A minibinder against the putative glyoxalase superfamily protein PhnB

The starting design is a 75-residue helical minibinder that lies across the strands and neighbouring loops of PhnB, a putative glyoxalase superfamily protein from Alphaproteobacteria.

Target sequence: MGTEIIPYLFYRDVPAALDWLRRVFGFQEESRHPTSGGGMHASMLLDGQRIMMGQGSDAWRMVAPSDETKATAGIFVYVPDVRAHHARAEAAGAEISQPLADHGYGLTYTVWDLDQHPWYFTQASD

Starting binder: RRYEAFLDGPLDDEFRSFLFDQRDAFLDLDPAELTPEERARAQQGMNMAMRLAIGAERGDDPRAAFREFIDFLDQ

A model of the two together, with the target as the first chain:
């Protein structure tokens, strides 16, 4: 077992994010864990790759992006069929910020999720 | 030690929910109301709980780290 990097994303409404990420990006829910304070932590898989999410805290500076704070990180995802992935996201009404284009390493498009995290989906070039 | 039973049982959804509850209890503290030492303890608690919860999602056996965590909670 080698090194594993697991992004942990903050969302304002984790149940809504689970539905959105499944519907729009094709992630599948691995687990959800409601907490006694009304929050939730969750884990999702896309082709065996894991992301996790939870509700943050303004007081601890763990926030989803906003117009005021902007985003400070993005996620690049290599998918086997980016044209199909793009068509799925577009049909679901996702906010496409950069249209699908080929820059010599496969097609790539850029999209905002429901809380304005930026995502980059690209076709593996081999 | 209230949750030591997890050490001998399955590391299932109940174990993970307990860890996330402990993490969120630290997140519910207002850091502006804490001394620097209290803030450092809250951050340590959040980090220990998160490490254990992520490890459990990955299928790791975090029993030694969990014993450290319940010892930490009792301080």
């Amino acid at each position: 077992m080698g090194t594993e990097i697991i992004p942990y994303l903050f969302y304002r409404d984790v149940p809504a994010a689970l539905d959105w990420l499944r519907r729009v990006f094709g992630f599948q829910e691995e687990s959800r864990h409601p907490t006694s304070g009304g929050g939730m932590h969750a884990s999702m898989l896309l082709d065996g790759q894991r992301i996790m999410m939870g509700q943050g805290s303004d007081a601890w500076r763990m926030v989803a992006p906003s117009d005021e704070t902007k985003a400070t990180a993005g996620i690049f995802v290599y998918v086997p069929d980016v044209r199909a992935h793009h068509a799925r996201a577009e049909a679901a009404g996702a906010e496409i910020s950069q249209p699908l284009a080929d820059h010599g390493y496969g097609l790539t498009y850029t999209v905002w999720d429901l809380d304005q995290h930026p995502w980059y989906f690209t076709q593996a070039s081999d | 030690r209230r949750y030591e039973a997890f050490l001998d049982g399955p590391l299932d959804d109940e174990f993970r929910s307990f860890l996330f509850d402990q993490r969120d209890a630290f997140l519910d503290l207002d850091p502006a109301e804490l001394t620097p030492e209290e803030r450092a303890r809250a951050q340590q608690g959040m980090n220990m709980a998160m490490r254990l919860a992520i490890g459990a999602e990955r299928g790791d056996d975090p029993r030694a780290a969990f014993r450290e965590f319940i010892d930490f909670l009792d301080q």

All structures and binding effects here are computed estimates that would need confirming at the bench.

On the binder's second helix, R16, S17, F20, D21, R23 and D24 cover the target's H33, T35, S36 and H41. Further along, binder L27, the loop residues L29, P31 and L34, and third-helix A42 and M46 gather around W60 in a target loop. The third helix then sets M50 against target Y8 and I54 against target M52, followed by a charged pair, E57 and R58. Each variant is built on the best design so far, the reference, and compared with it.

With F20Q and R58N, the binder is predicted to bind the target less avidly. In the reference, F20 rests on target H33 and H41, while R58 forms a salt bridge with target E4 and leans on I6. The variant has no reliable pose, so I can only infer that losing the ring, the positive charge or both is costly. Neither swap is kept.

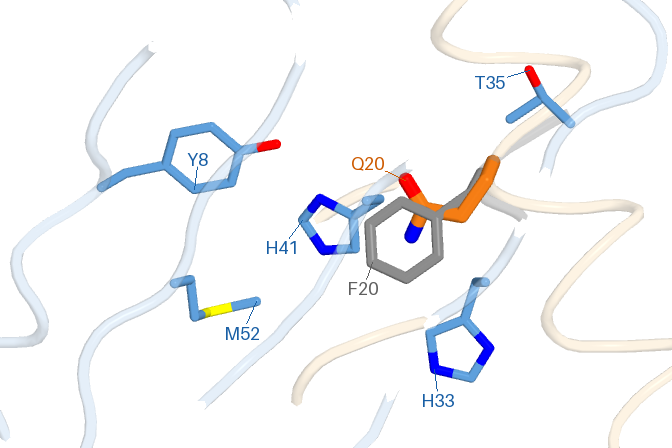
Binder F20Q among target Y8, H33, H41 and M52, with the old side chain gray, the new one orange and target residues blue. In every panel, a dashed line is a polar contact in that particular model; only those that persist from model to model count as bonds in the text.

Introduced together, E57K and R58H give a computed affinity that is roughly conserved. Binder E57 hydrogen-bonds to target S31 and H33 but sits near the like-charged E30. The lysine instead pairs with target E4, at the price of approaching R50, while binder H58 hydrogen-bonds to that same E4 and touches target M1. Elsewhere, binder L27 gains contact with target S57, but binder S17 and R23 lose their links to the target histidines. The gains and losses seem to cancel, and the reference stays.

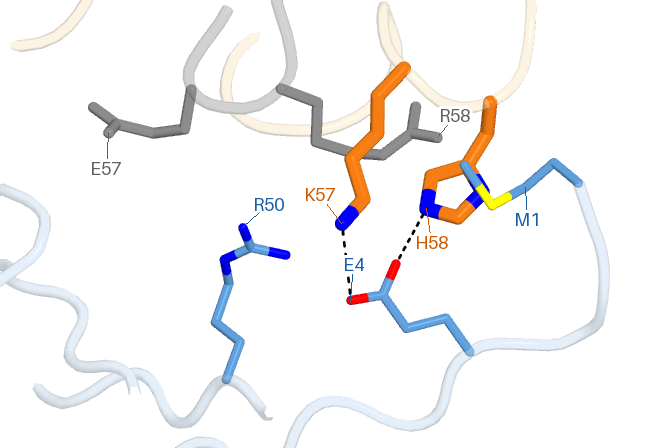
Binder E57K and R58H near target M1, E4 and R50, with the old binder laid onto the new pose.

With F20L and R58P, the binder is expected to bind less tightly. Leucine offers the target histidines no flat ring, and proline both removes the charge facing target E4 and tends to disrupt a helix. Either could matter, but the placement is too uncertain to say which.

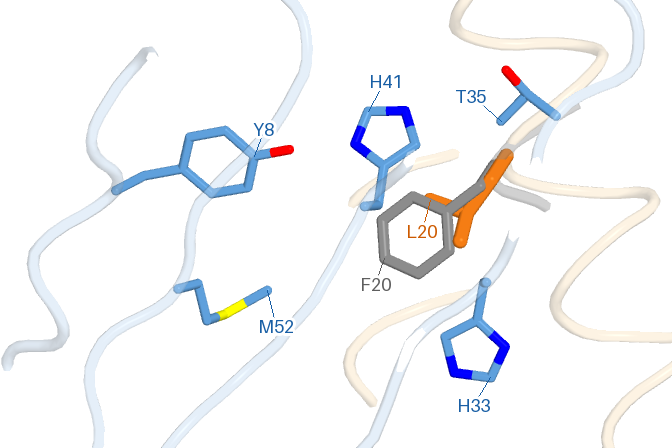
Binder F20L among target Y8, H33, T35, H41 and M52.

Carrying P31W and R58V, the design is predicted to be a weaker binder than the reference. Binder P31 normally sits against target A59 and W60, where tryptophan would bring much more bulk and less backbone restraint. Valine at 58 cannot form a salt bridge. These are chemical inferences, as no trustworthy arrangement emerges.

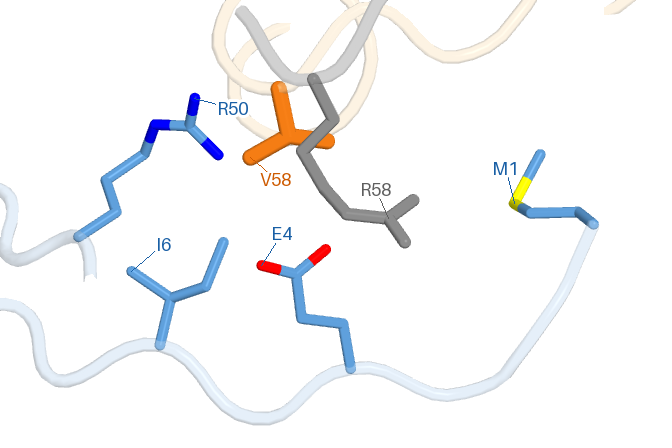
Binder R58V near target M1, E4, I6 and R50.

Tyrosines at the same two positions, P31Y and R58Y, destabilize the modelled complex. Again the new contacts cannot be read, and again a large ring replaces the compact loop proline while target E4 loses its positive partner. The pairing leaves the two effects entangled.

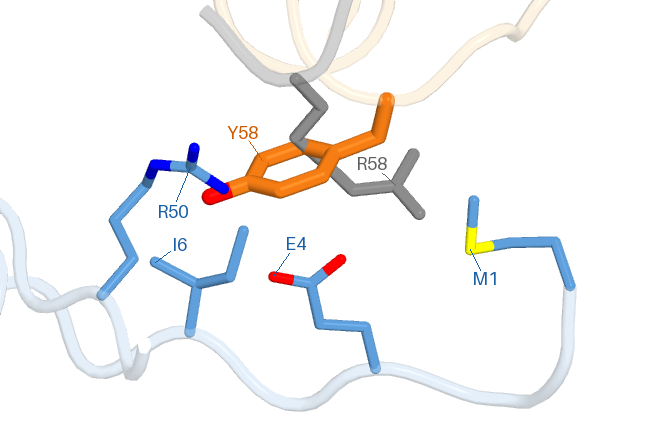
Binder R58Y near target M1, E4, I6 and R50, with the variant laid onto the earlier design's pose.

With D30W and L34F, the prediction is for less avid binding. In the binder's loop, D30 only grazes target A59, whereas L34 lies directly against target W60. Two added aromatics might crowd this corner or reshape the loop, though there is no dependable structure to check that against.

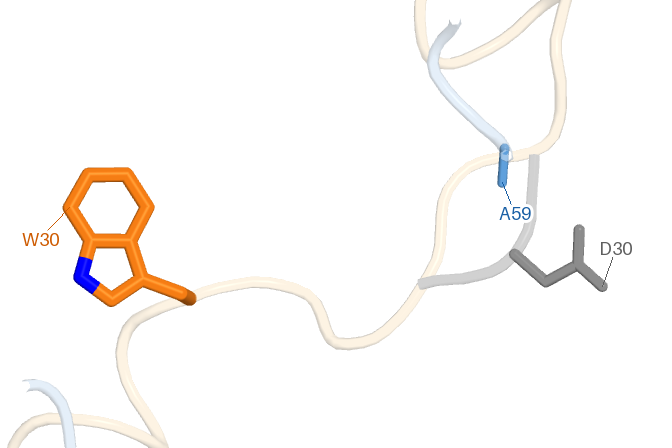
Binder D30W beside target A59, with the variant laid onto the earlier design's pose.

F26L and E57K give a predicted affinity that is compromised. Binder F26, on the second helix, hardly reaches target W60, and replacing E57 removes the carboxylate near target S31 and H33. Since E57K is tolerated alongside R58H, it may be that F26L is harmful or that the lysine fares worse next to a positive R58. The variant's position on the target is too ill-defined to decide.

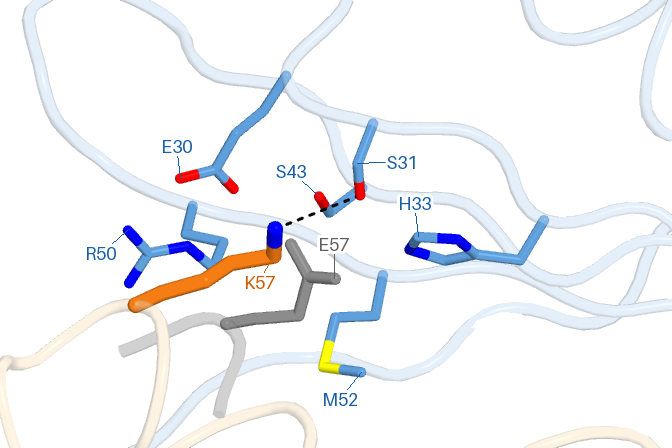
Binder E57K among target E30, S31, H33, R50 and M52.

With F26Y and R39K, the binder is expected to bind about as tightly as before. Both original residues only skim target W60. Now binder Y26 makes a backbone hydrogen bond with it and K39, on the third helix, lies against it. Binder L27 also reaches target S57, but S17 loses its hydrogen bond to target H33. The extra contacts bring no net gain, so the starting design remains the reference.

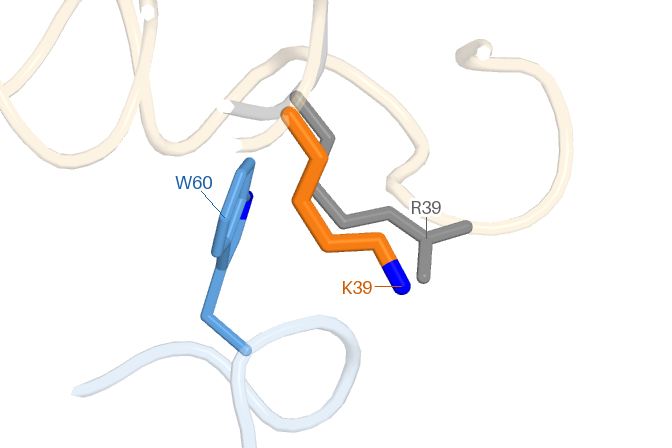
Binder R39K beside target W60.

Carrying R39H and A42V, the design is computed to be a weaker binder than the reference. Binder R39 is peripheral to target W60, but the small A42 is in direct contact. A branched valine may not fit there, and it suits a helix less well than alanine. With no settled pose, the histidine cannot be ruled out either.

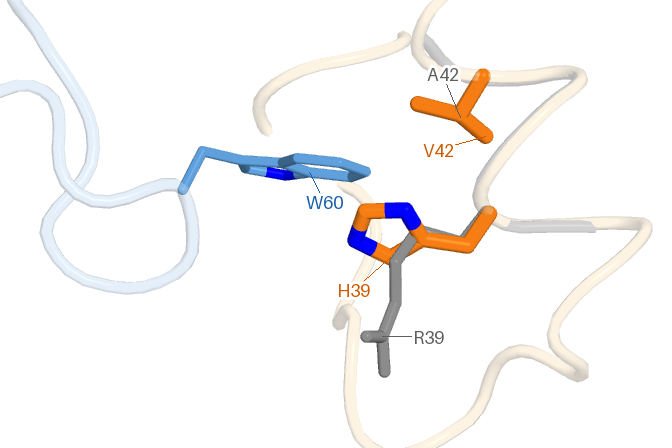
Binder R39H and A42V around target W60, with the variant laid onto the earlier design's pose.

L27K with M50V is predicted to destabilize the complex. Binder L27 nestles against target W60 and M62, and M50 reaches target Y8. The model cannot place this variant with confidence, but a charge in the first nonpolar contact and a shorter side chain in the second are both plausible liabilities.

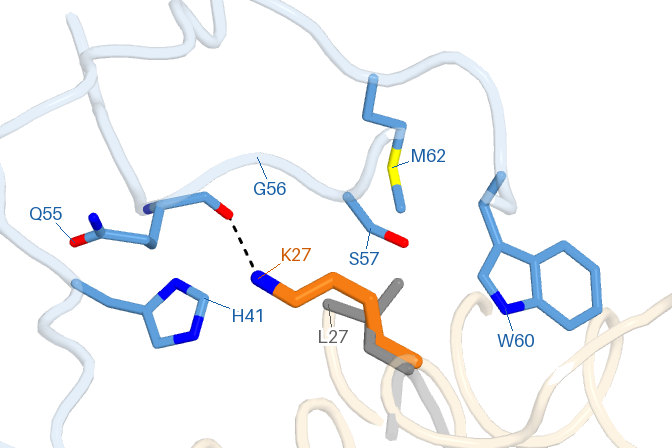
Binder L27K among target Q55, G56, S57, W60 and M62.

With R16I and S17T, the binder is predicted to bind the target more avidly. The contacts are the same in kind: I16 lies against target H33 as the arginine does, and T17 keeps the serine's hydrogen bond to it. They do not explain the gain by themselves, although less flexible, more nonpolar side chains may fit more snugly around the histidine. Both swaps are carried forward, and this variant becomes the reference.

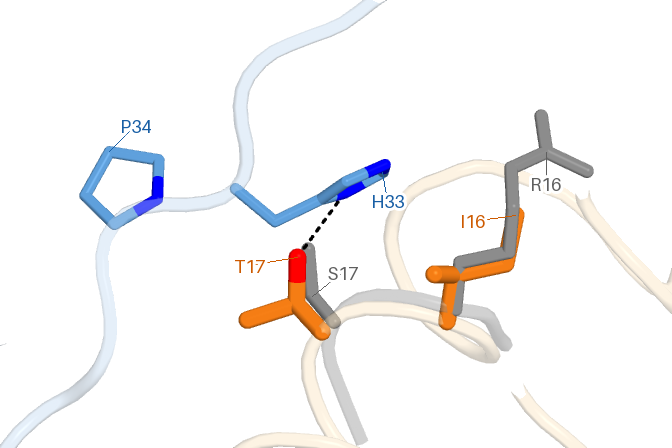
Binder R16I and S17T beside target H33 and P34.

Introduced into this new reference, F20L and L29M lower the computed affinity. Binder L20 still touches target H33 and H41, and M29 retains the backbone hydrogen bond with target W60. Nearby, binder D21 gains contact with target S36, but two hydrogen bonds disappear, from binder T17 to target H33 and from binder D24 to target H41. Both flank position 20, which suggests that its ring helps hold the helix in register over the histidines.

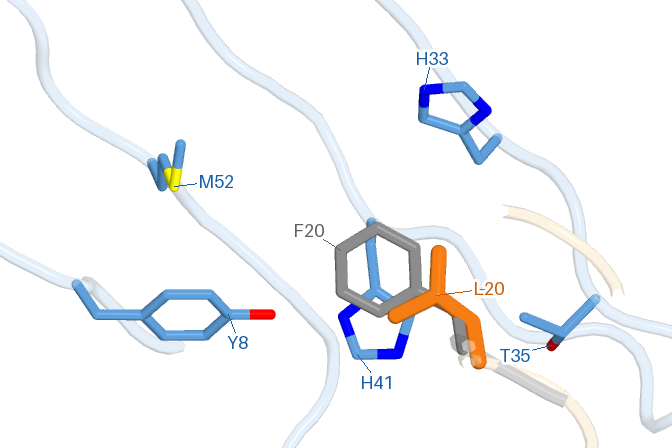
Binder F20L with target H33 and H41, alongside Y8, T35 and M52.

With L29E and L34T, the binder is expected to bind less tightly. The backbone hydrogen bond from position 29 to target W60 survives another change of side chain, but binder T34 no longer holds a steady contact with the target. The likely cost is lost nonpolar cover for the tryptophan, though two polar replacements could also unsettle the binder's loop.

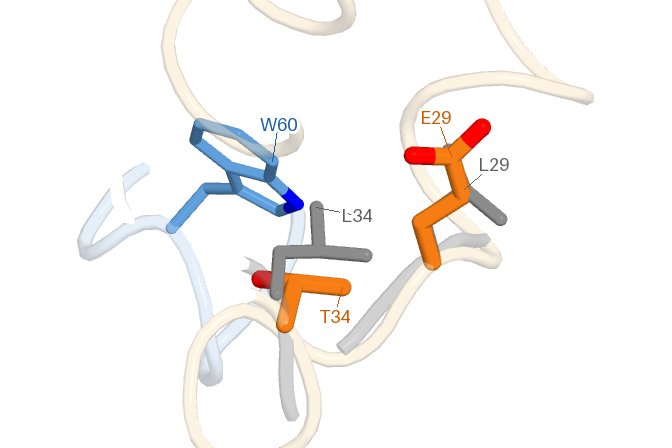
Binder L29E and L34T around target W60.

Carrying T17Y and F20H, the design is modelled as a weaker binder than the reference. Tyrosine puts a bulky ring where a small hydroxyl side chain bonds to target H33, and histidine offers target H33 and H41 a smaller, more polar face than phenylalanine. No clear binding geometry comes out, so both explanations are tentative.

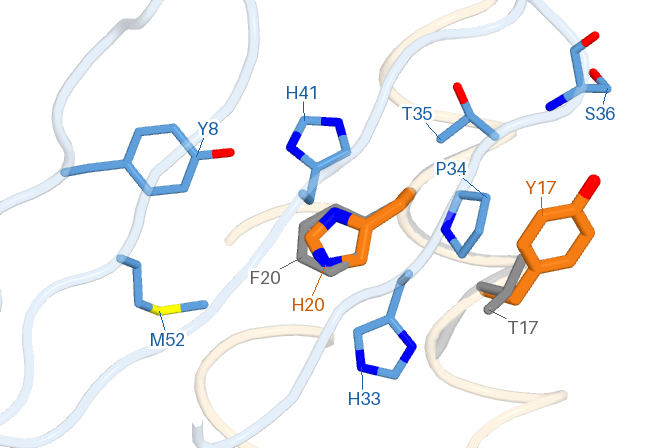
Binder T17Y and F20H among target H33, P34, T35 and H41.

L27I with R58K leaves the predicted stability of the complex about unchanged. Binder L27 in the current reference touches target S57, W60 and M62. Isoleucine gives up the packing against W60 but keeps the other two contacts and the backbone hydrogen bond. Binder K58 preserves the salt bridge with target E4 and the contact with I6, without the close approach to target R50. These conservative swaps seem tolerated, but they are not adopted.

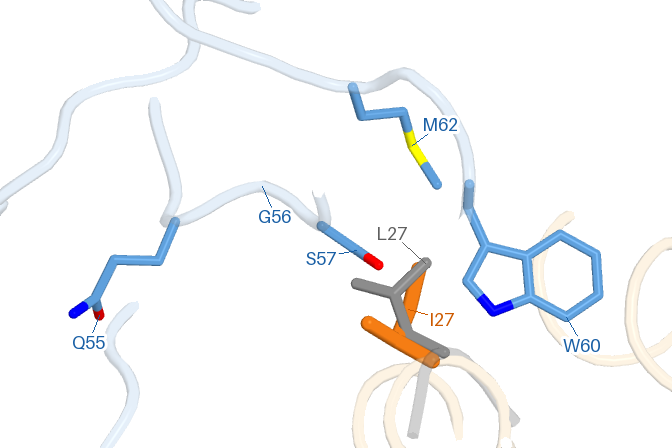
Binder L27I among target Q55, G56, S57, W60 and M62.

With F26I and L34Y, the binder is expected to bind the target less avidly. Binder F26 scarcely meets target W60, so its ring may matter more for the binder's own fold, which would fit the earlier loss with leucine and the tolerance of tyrosine there. Binder L34 lies directly on the tryptophan, where tyrosine, like phenylalanine before it, may be too bulky. The variant finds no convincing placement, so neither idea can be checked.

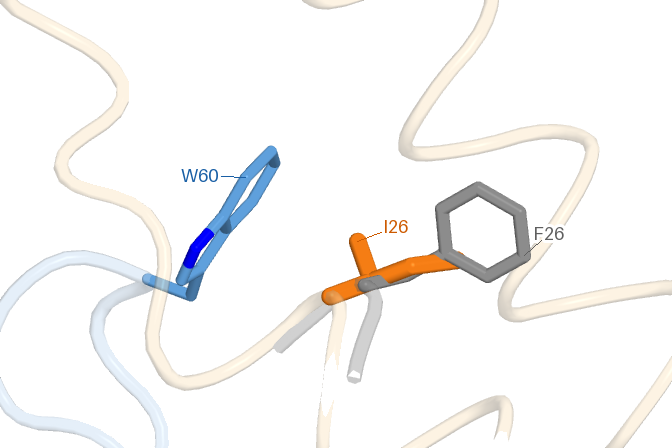
Binder F26I beside target W60.

Introduced together, F20Y and R23Y give a predicted affinity that is greatly improved. Binder Y20 keeps an aromatic ring on target H33 and H41, and Y23 replaces a flexible, charged arginine with a second ring against H41. On the binder's third helix, E57 loses its hydrogen bond to target H33 but also escapes the like charge of target E30. Broader aromatic packing and reduced repulsion could both contribute, and neither tyrosine can take the credit alone. Both are kept.

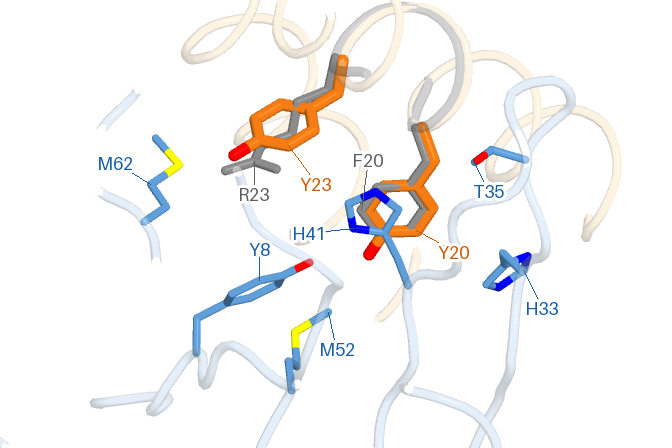
Binder F20Y and R23Y with target H33 and H41, alongside Y8, T35, M52 and M62.

The best design overall therefore carries R16I, S17T, F20Y and R23Y. It is predicted to bind far better than the starting design, though confidence in its modelled interface is only moderate.

Final binder: RRYEAFLDGPLDDEFITFLYDQYDAFLDLDPAELTPEERARAQQGMNMAMRLAIGAERGDDPRAAFREFIDFLDQ

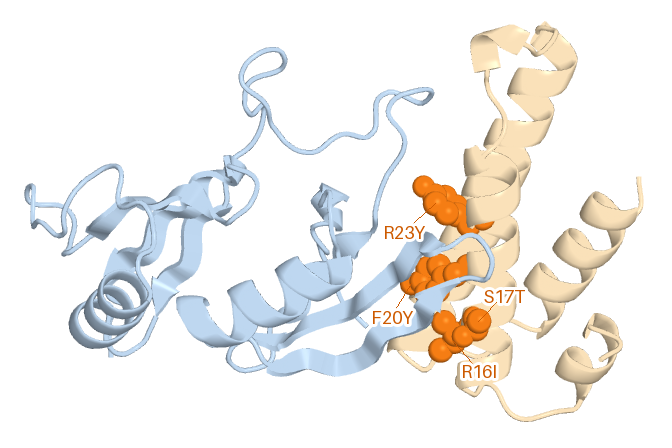
The whole final complex, with the target pale blue, the binder pale orange and the changed side chains I16, T17, Y20 and Y23 as orange spheres.

The predictions favor a binder that covers target H33 and H41 with its second helix. The preferred set is a nonpolar isoleucine at 16, a small hydrogen-bonding threonine at 17 and tyrosines at 20 and 23, with binder D21 and D24 supplying hydrogen bonds alongside. Every variant with glutamine, leucine or histidine at 20 fares worse. All the swaps come in pairs, though, so each preference at a single position is an inference.

Around target W60, the predictions favor keeping the binder's close nonpolar fit: leucine or isoleucine at 27, proline at 31, leucine at 34 and alanine at 42. Along the third helix, binder M50 and I54 cover target Y8 and M52, and target E4 appears to want a positive partner, such as arginine or lysine at 58. The swaps to avoid, on this computed evidence, are bulky rings at binder positions 17, 30, 31 and 34, charged or polar side chains at 27, 29 and 34, valine at 42 or 50, and loss of the aromatic ring at 26.